The starting design is a 78-residue minibinder that lays one strand alongside a strand of its target, an IrrE N-terminal-like domain-containing protein from Bacillaceae, and rests a helix across the neighbouring surface.

Target sequence: MHYNNLLEDYRDVTIKEKILEFGFKGLYMNGNIIIEKRLSTIEKGCILAEELGHHFKTVGNILDQGKVANVKQEKIARSWAHNKLLPLSCFIEAYHYGCTNRFEVADYLNVTEEFLQEALDRYIEKYGDYIFHEEIIIHLNPLNIIKRGLA

Starting binder sequence: MKVKGKVLGEGPLFEITMITKKGKEFTYIVPFYPKRPSKEPYTQKRIRSLAEIVYEILKEEIKKGKVPGPKELIEDLD

Computed backbone of the complex, before any changes:
């Protein structure tokens, strides 16, 4: 599960679980991450990756400067999380496993469908509707993986 | 210690005011990245809940010297 792997890999970041009110799922502030305790382990993994994206992609020490640090950085932080949990090779693995739709891919890759779709949207923006990887075409909208001409 | 919070504009800036036992006020403006389930507005109940969390983080950061704090404030931190 991504959550447990991220906790182990990033022990130097302060990460705590708390009951958060009013539907908040997590937060990041100055090297401190809080995750909503009641989330499933799958969702905690997605949220923690996003909060770590803020940690690694925040420029400078925001609190020492007392200024707006990086409202423009939210896409960059989400991109960090997408690349961390959903590298392009994972879609090839899902294909070889036999996944046929977005739900099965998200389930196989241990992410929420929402997280998967956000990652696909970013990859579409960056690469267009398809990506070539060796003998495989990854079609991103709708998600489909096609083995090219190797029958 | 009493705390008051305010979300500035559309965020991510959060203004937190800490009020000591003697009534002296110290204000910090911090970047704050909450993950929300929807685009619901910041009600006063939400702001108070967030301010408690921000205070707990800032309290520890000030005690560790990672965030500057005047001596009057530091003496009144839990």
């Amino acid at each position: 599960m991504h959550y447990n792997n991220l906790l182990e890999d990033y022990r130097d970041v302060t990460i705590k679980e708390k009951i958060l009110e009013f539907g908040f799922k997590g937060l990041y502030m100055n090297g401190n991450i809080i995750i909503e305790k009641r989330l499933s382990t799958i969702e905690k993994g997605c949220i923690l990756a996003e909060e770590l994206g803020h940690h690694f992609k925040t420029v400078g020490n925001i609190l020492d400067q007392g200024k707006v640090a990086n409202v423009k950085q939210e896409k960059i932080a989400r991109s960090w999380a997408h690349n961390k949990l959903l590298p392009l090779s994972c879609f090839i693995e899902a294909y070889h496993y036999g996944c046929t739709n977005r739900f099965e891919v998200a389930d196989y890759l241990n992410v929420t469908e929402e997280f998967l779709q956000e990652a696909l949207d970013r990859y579409i923006e960056k690469y267009g509707d398809y990506i070539f990887h060796e003998e495989i075409i990854i079609h991103l909208n709708p998600l489909n993986i096609i083995k090219r001409g190797l029958a | 210690m009493k705390v008051k919070g305010k979300v500035l504009g559309e965020g991510p800036l959060f203004e937190i005011t800490m009020i000591t036992k003697k009534g002296k006020e110290f204000t910090y403006i911090v970047p704050f990245y909450p993950k929300r389930p929807s685009k619901e507005p910041y009600t006063q109940k939400r702001i108070r809940s967030l301010a408690e969390i921000v205070y707990e983080i800032l309290k520890e950061e000030i005690k560790k010297g990672k965030v500057p704090g005047p001596k009057e404030l530091i003496e009144d931190l839990d």

On the binder's fourth strand, Y33 and K35 make backbone hydrogen bonds to the target, the former with Y28 and the latter with K25 and G26. The binder's first helix covers target F22, F24 and M29. All structures and effects described here are model predictions, untested by experiment.

Each trial modifies the working design, meaning the best variant so far. Residues belong to the binder unless assigned to the target.

Trial 1. Is K35A with I53V a predicted upgrade? K35 lies against target I47 and forms a salt bridge with target E50, while I53, in the helix, grazes target L20, L27 and I34.

Result: No, more of a sidegrade, and neither change is kept. A35 retains the backbone bond to target G26 and gains one to target E51, but loses the bond to target K25 and the salt bridge. R36 now pairs with target E50 and E118, which may compensate.

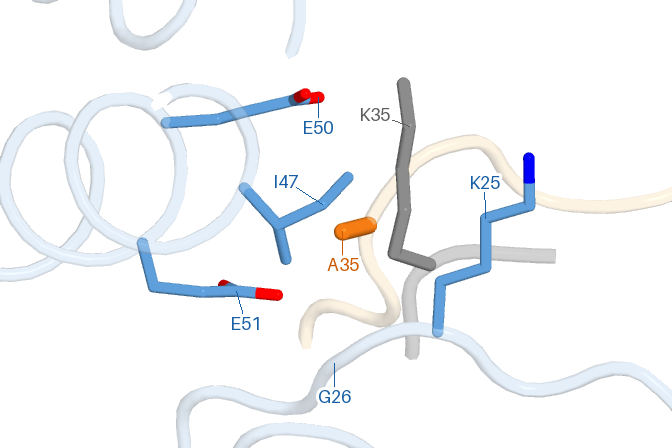
K35A, with the old side chain in gray, the new one in orange, and target K25, G26, I47, E50 and E51 in blue. Dashes in these pictures mark polar contacts in a single prediction; only those that persist from model to model count as bonds in the text.

Trial 2. Which direction does modelled binding move with L13M? L13, on the second strand, has no lasting contact with the target.

Result: Nowhere; it stays flat, and L13 remains. Methionine makes no steady contact either, which probably explains the indifference.

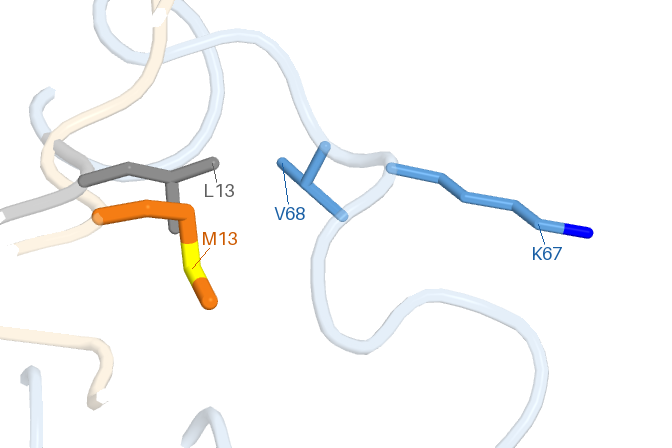
L13M, shown with target K67 and V68.

Trial 3. What happens to predicted binding in the variant with F32R and V67L? Both are loop positions: F32 rests against target M29, and V67 just reaches target N30.

Result: It likely goes down, and the pair is dropped. The variant's placement is too uncertain for its contacts to be read. A charged side chain may suit the nonpolar target M29 poorly, but V67L could also contribute.

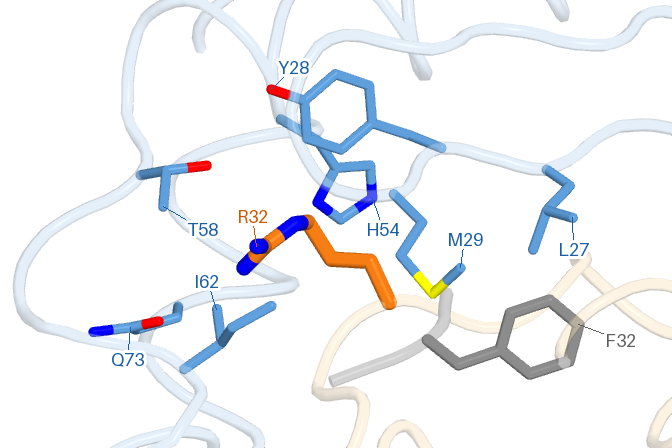
F32R, with target residues including L27, Y28 and M29.

Trial 4. In which direction is P34V predicted to shift affinity for the target? P34 sits between the two backbone-bonded residues of the fourth strand and touches target F24.

Result: Upward; predicted affinity rises by a large margin, and P34V enters the working design. Valine keeps the contact with target F24 and adds target L27. Its branched, nonpolar side chain favors an extended strand, whereas proline's ring tends to distort one, so both packing and backbone shape may improve. The gain comes even though E52 now lies near the like-charged target E21.

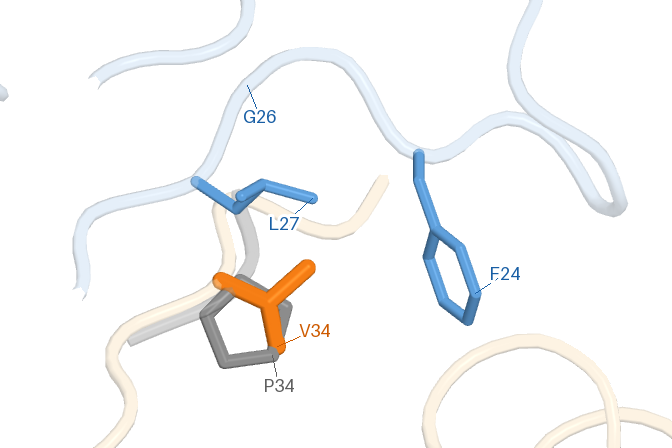
P34V, with target F24, G26 and L27.

Trial 5. Is P12K with Y33W a computed upgrade? P12, in a loop, touches target N70. Y33 bonds to the backbone of target Y28 and nestles against target Y28, H54 and Q73.

Result: No, a sidegrade, so the working design stands. K12 forms a salt bridge with target E74. W33 keeps the tyrosine's contacts except target Q73, while F32 and I53 lose touch with target L27. The gains and losses may cancel.

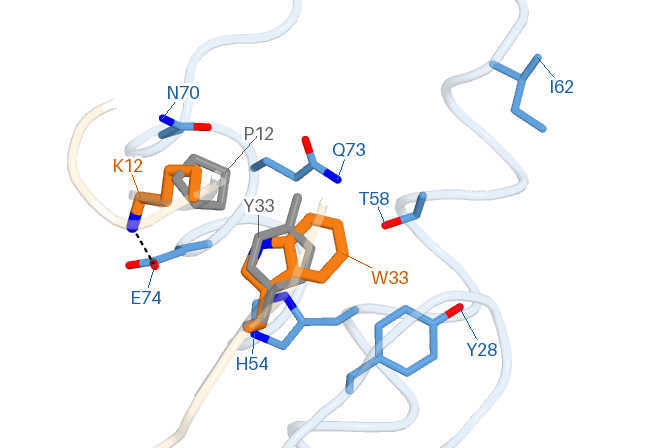
Y33W and P12K, with target residues including Y28, H54, N70, Q73 and E74.

Trial 6. Which way does predicted binding move with E61K? E61, in the helix, hydrogen-bonds to target N30.

Result: Downward, and E61 stays. Lysine bonds to the backbone of target N30 and lies against that residue. The charge reversal may be unfavorable, but these contacts do not explain the decline.

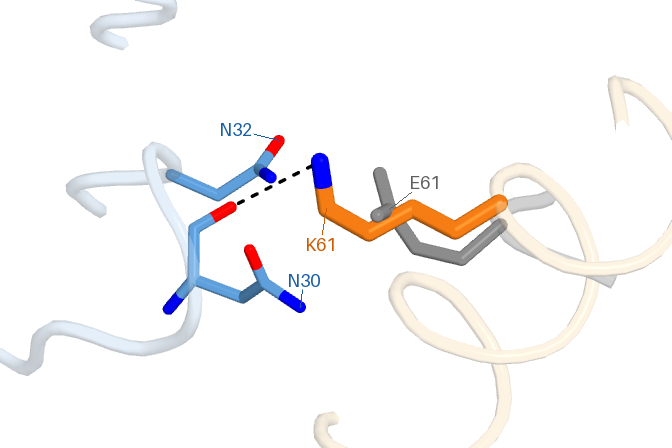
E61K, with target N30 and N32.

Trial 7. What happens to modelled binding in the variant with I29V and R46E? I29, on the third strand, brushes target L63. R46, in the helix, lies across target F22 and F24.

Result: It likely goes up, and both changes are carried forward. V29 has no steady contact, while E46 still meets both aromatic rings. S49 gains a hydrogen bond to target E21, and E52 is no longer close to that acid. Better polar pairing there may be the reason, though neither change can be credited alone.

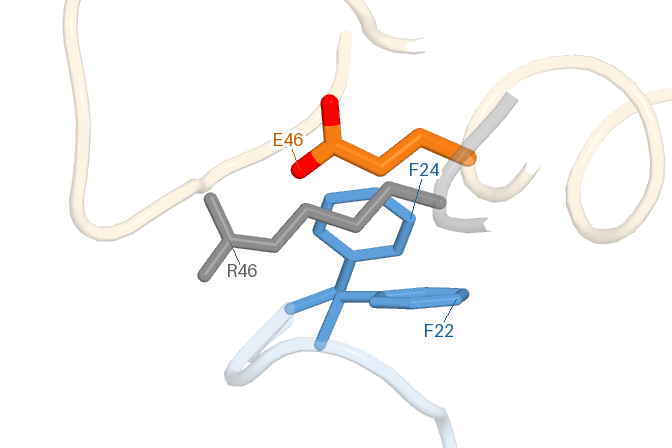
R46E, with target F22 and F24.

Trial 8. In which direction is F32L expected to shift affinity? F32 sits in the loop just before the fourth strand, against target M29.

Result: Upward; predicted affinity rises, and F32L joins the working design. Leucine keeps the contact with target M29, and Y42 now reaches target F24, although V34 loses target L27 and E61 loses its bond to target N30. A smaller nonpolar side chain may let the surrounding interface settle more comfortably.

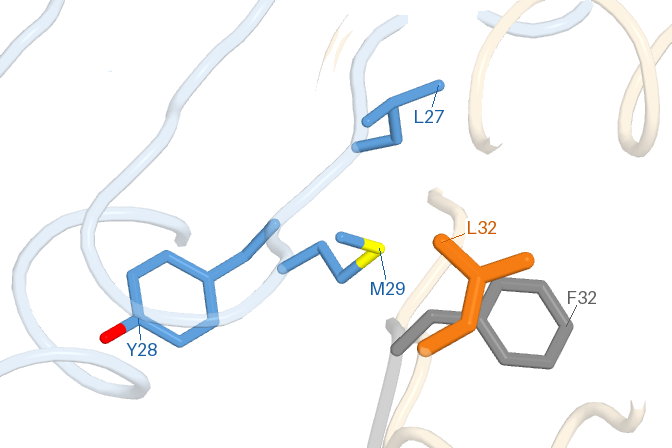
F32L, with target L27, Y28 and M29.

Trial 9. Is K35D with K45M a predicted upgrade? K35 contacts target I47 and pairs with target E50, while K45, in the helix, leans on target F22.

Result: No, a downgrade, and both are discarded. D35 preserves the backbone bonds but loses target I47 and the salt bridge, placing a negative charge near target E50 and E51. M45 still touches target F22. Repulsion is the likelier cause, though the two changes are not separated.

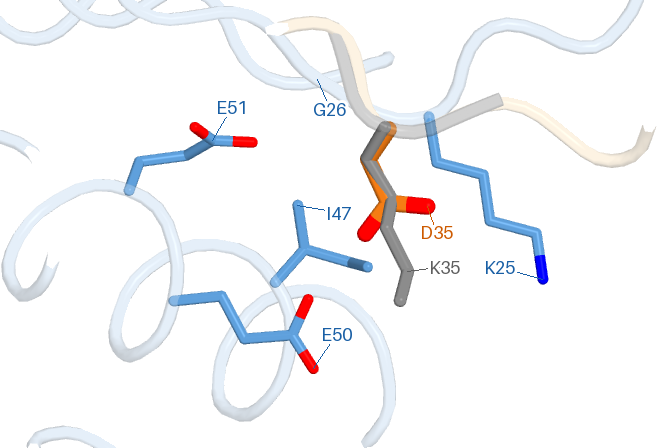
K35D, with target K25, G26, I47, E50 and E51.

Trial 10. Which direction does computed binding move with P31T? In the working design, P31 on the third strand only skims target Y28, M29 and N30.

Result: Downward, so proline stays. Threonine makes faint contact with target Y28 and M29, and L32 gains target L27. The contacts offer little explanation; proline's rigidity may help shape the adjoining loop.

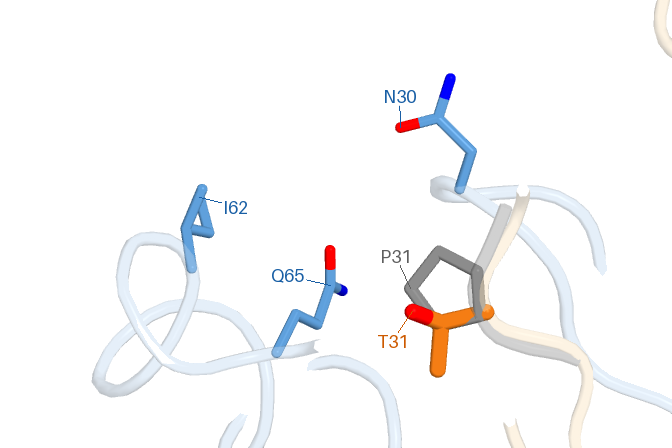
P31T, with target N30, I62 and Q65.

Trial 11. What happens to predicted binding in the E61Y variant? In the current working design, E61 hydrogen-bonds from the helix to target N32.

Result: It likely goes down, and the change is set aside. Tyrosine bonds to target N32 and the backbone of target N30, but L32 and L58 lose target M29, and Y33 loses target Q73. Accommodating the bulky ring may cost more in packing than the added bond returns.

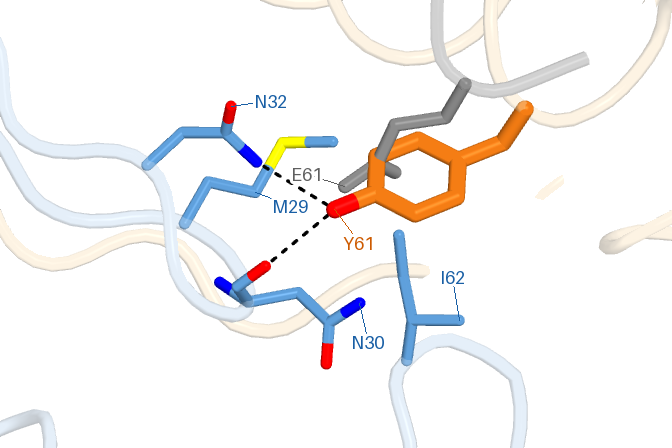
E61Y, with target M29, N30, N32 and I62.

Trial 12. In which direction are L50S and I57M together predicted to shift affinity? Both lie in the helix, where L50 covers target F24 and I57 meets target M29 and N32.

Result: Downward; predicted affinity drops, and neither is kept. M57 adds target L27 and I34 to its contacts, and V34 regains target L27. However, S50 hardly reaches target F24, Y42 leaves that ring, and S49 loses its bond to target E21. Uncovering the ring with a small polar serine plausibly outweighs the gains, though I57M may share the blame.

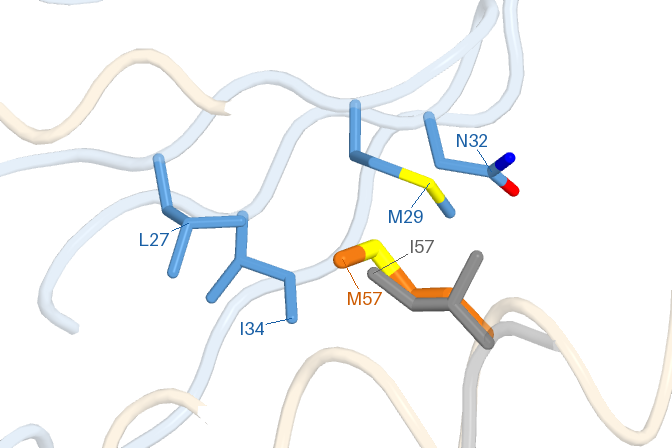
I57M, with target L27, M29, N32 and I34.

Trial 13. Is L50M with E61T a modelled upgrade? Along the helix, L50 touches target F24 and E61 bonds to target N32.

Result: No, more of a sidegrade, leaving the working design as it is. Methionine keeps target F24 covered, while threonine only grazes target N32. S49 loses its bond to target E21, but L32 and V34 both gain target L27. The added nonpolar contact may offset the lost hydrogen bonds.

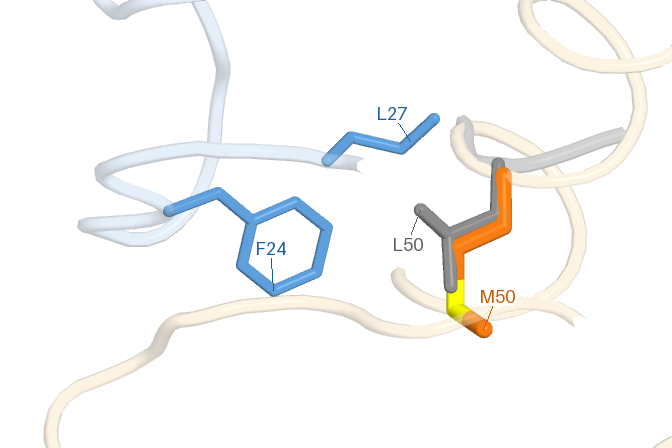
L50M, with target F24 and L27.

Trial 14. Which way does predicted binding move with E10D and P31L? E10, in a loop, brushes target N70, and P31 lightly touches target Y28, M29 and N30.

Result: Downward, and the pair is dropped. D10 has no steady contact, L31 skims target Y28, M29 and T58, and L32 gains target L27. The resemblance to P31T suggests that losing proline matters, although E10D is not tested alone.

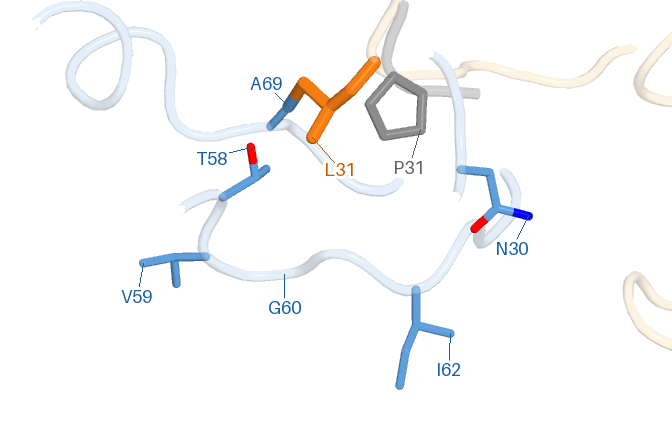
P31L, with target residues including N30, T58 and I62.

Trial 15. What happens to computed binding in the S38T variant? S38 lies in the loop after the fourth strand, without a stable target contact.

Result: It likely stays put, and S38 remains. Threonine does not engage the target either, so its extra methyl group probably has little to act on.

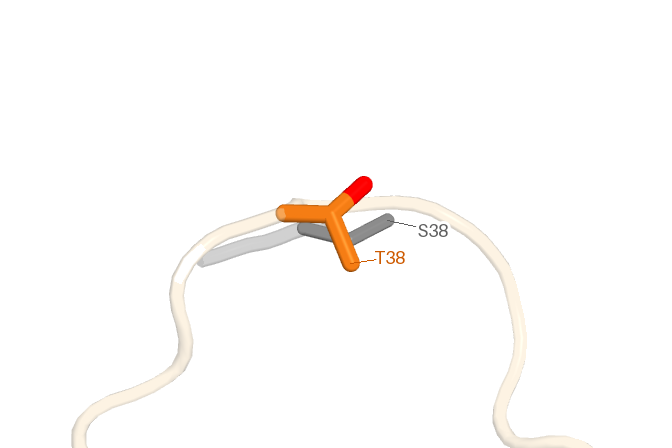
S38T, with no target residue near enough to be drawn.

Trial 16. In which direction is P37I expected to shift affinity? P37, in the same loop, rests against target G23.

Result: Neither direction; predicted affinity is about unchanged, and P37 stays. Isoleucine contacts target K25 instead, apparently an even trade.

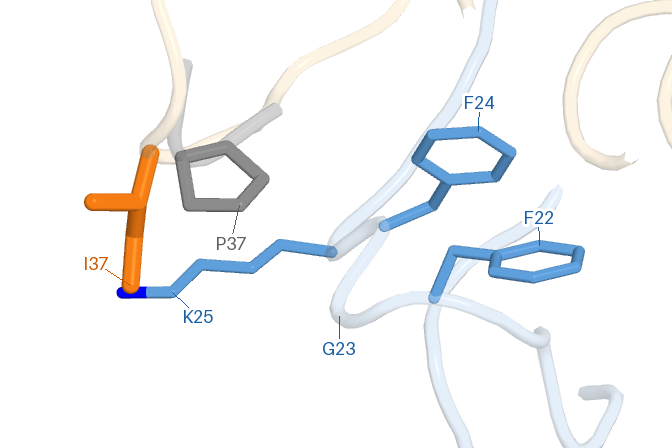
P37I, with target F22, G23, F24 and K25.

Trial 17. Is Y33D with K45M a predicted upgrade? Y33, on the fourth strand, now sits among target Y28, H54, I62 and Q73, while K45 in the helix touches target F22.

Result: No, a downgrade, and neither is kept. D33 retains the backbone bond to target Y28 and hydrogen-bonds to target H54, but gives up most of the ring's packing and approaches the acidic target E51 and E74. K35 loses its salt bridge with target E50 and picks up target E51 and H54. Lost packing and repulsion probably both count. M45 keeps target F22, yet K45M appears only in losing pairs and cannot be cleared.

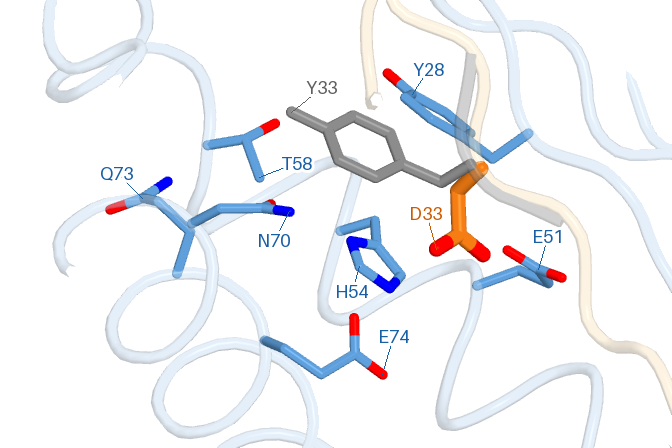
Y33D, with target residues including Y28, E51, H54, Q73 and E74.

The best design overall is the one from trial 8, carrying I29V, F32L, P34V and R46E. It is predicted to bind far better than the start, and its interface is modelled with confidence.

Final binder sequence: MKVKGKVLGEGPLFEITMITKKGKEFTYVVPLYVKRPSKEPYTQKEIRSLAEIVYEILKEEIKKGKVPGPKELIEDLD

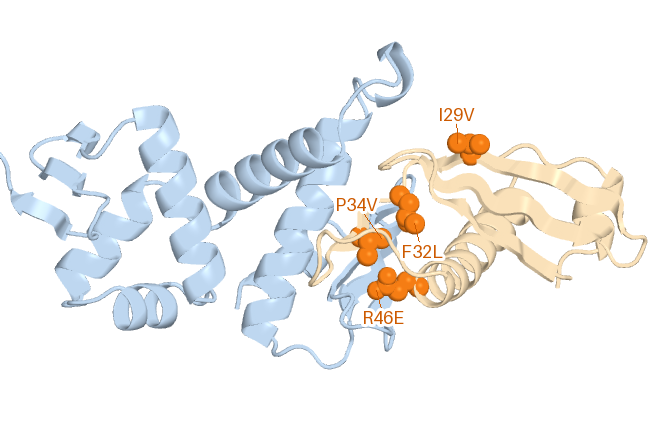
The whole final complex, with the target in pale blue, the binder in pale orange, and side chains that differ from the start as orange spheres.

Against this target, the predictions favor a binder strand paired with the backbone of target K25, G26 and Y28. Position 33 suits an aromatic ring, and position 34 suits valine much better than proline. Lysine at 35 complements target E50, although alanine is tolerated in a variant where R36 takes over the salt bridge. Acidic side chains at 33 and 35 are best avoided, since both face target glutamates.

Around that strand, the predictions favor nonpolar cover for target M29, supplied by V30, L32, V54, I57 and L58, with leucine preferred to phenylalanine at 32 and arginine there a doubtful choice. Target F24 appears to want leucine or methionine at 50 rather than serine. Proline is worth keeping at 31 despite its light contact, and glutamate at 61 fares better than lysine or tyrosine. Position 46 needs no positive charge to cover target F22 and F24, and the substitutions tried at 13, 37 and 38 make little predicted difference.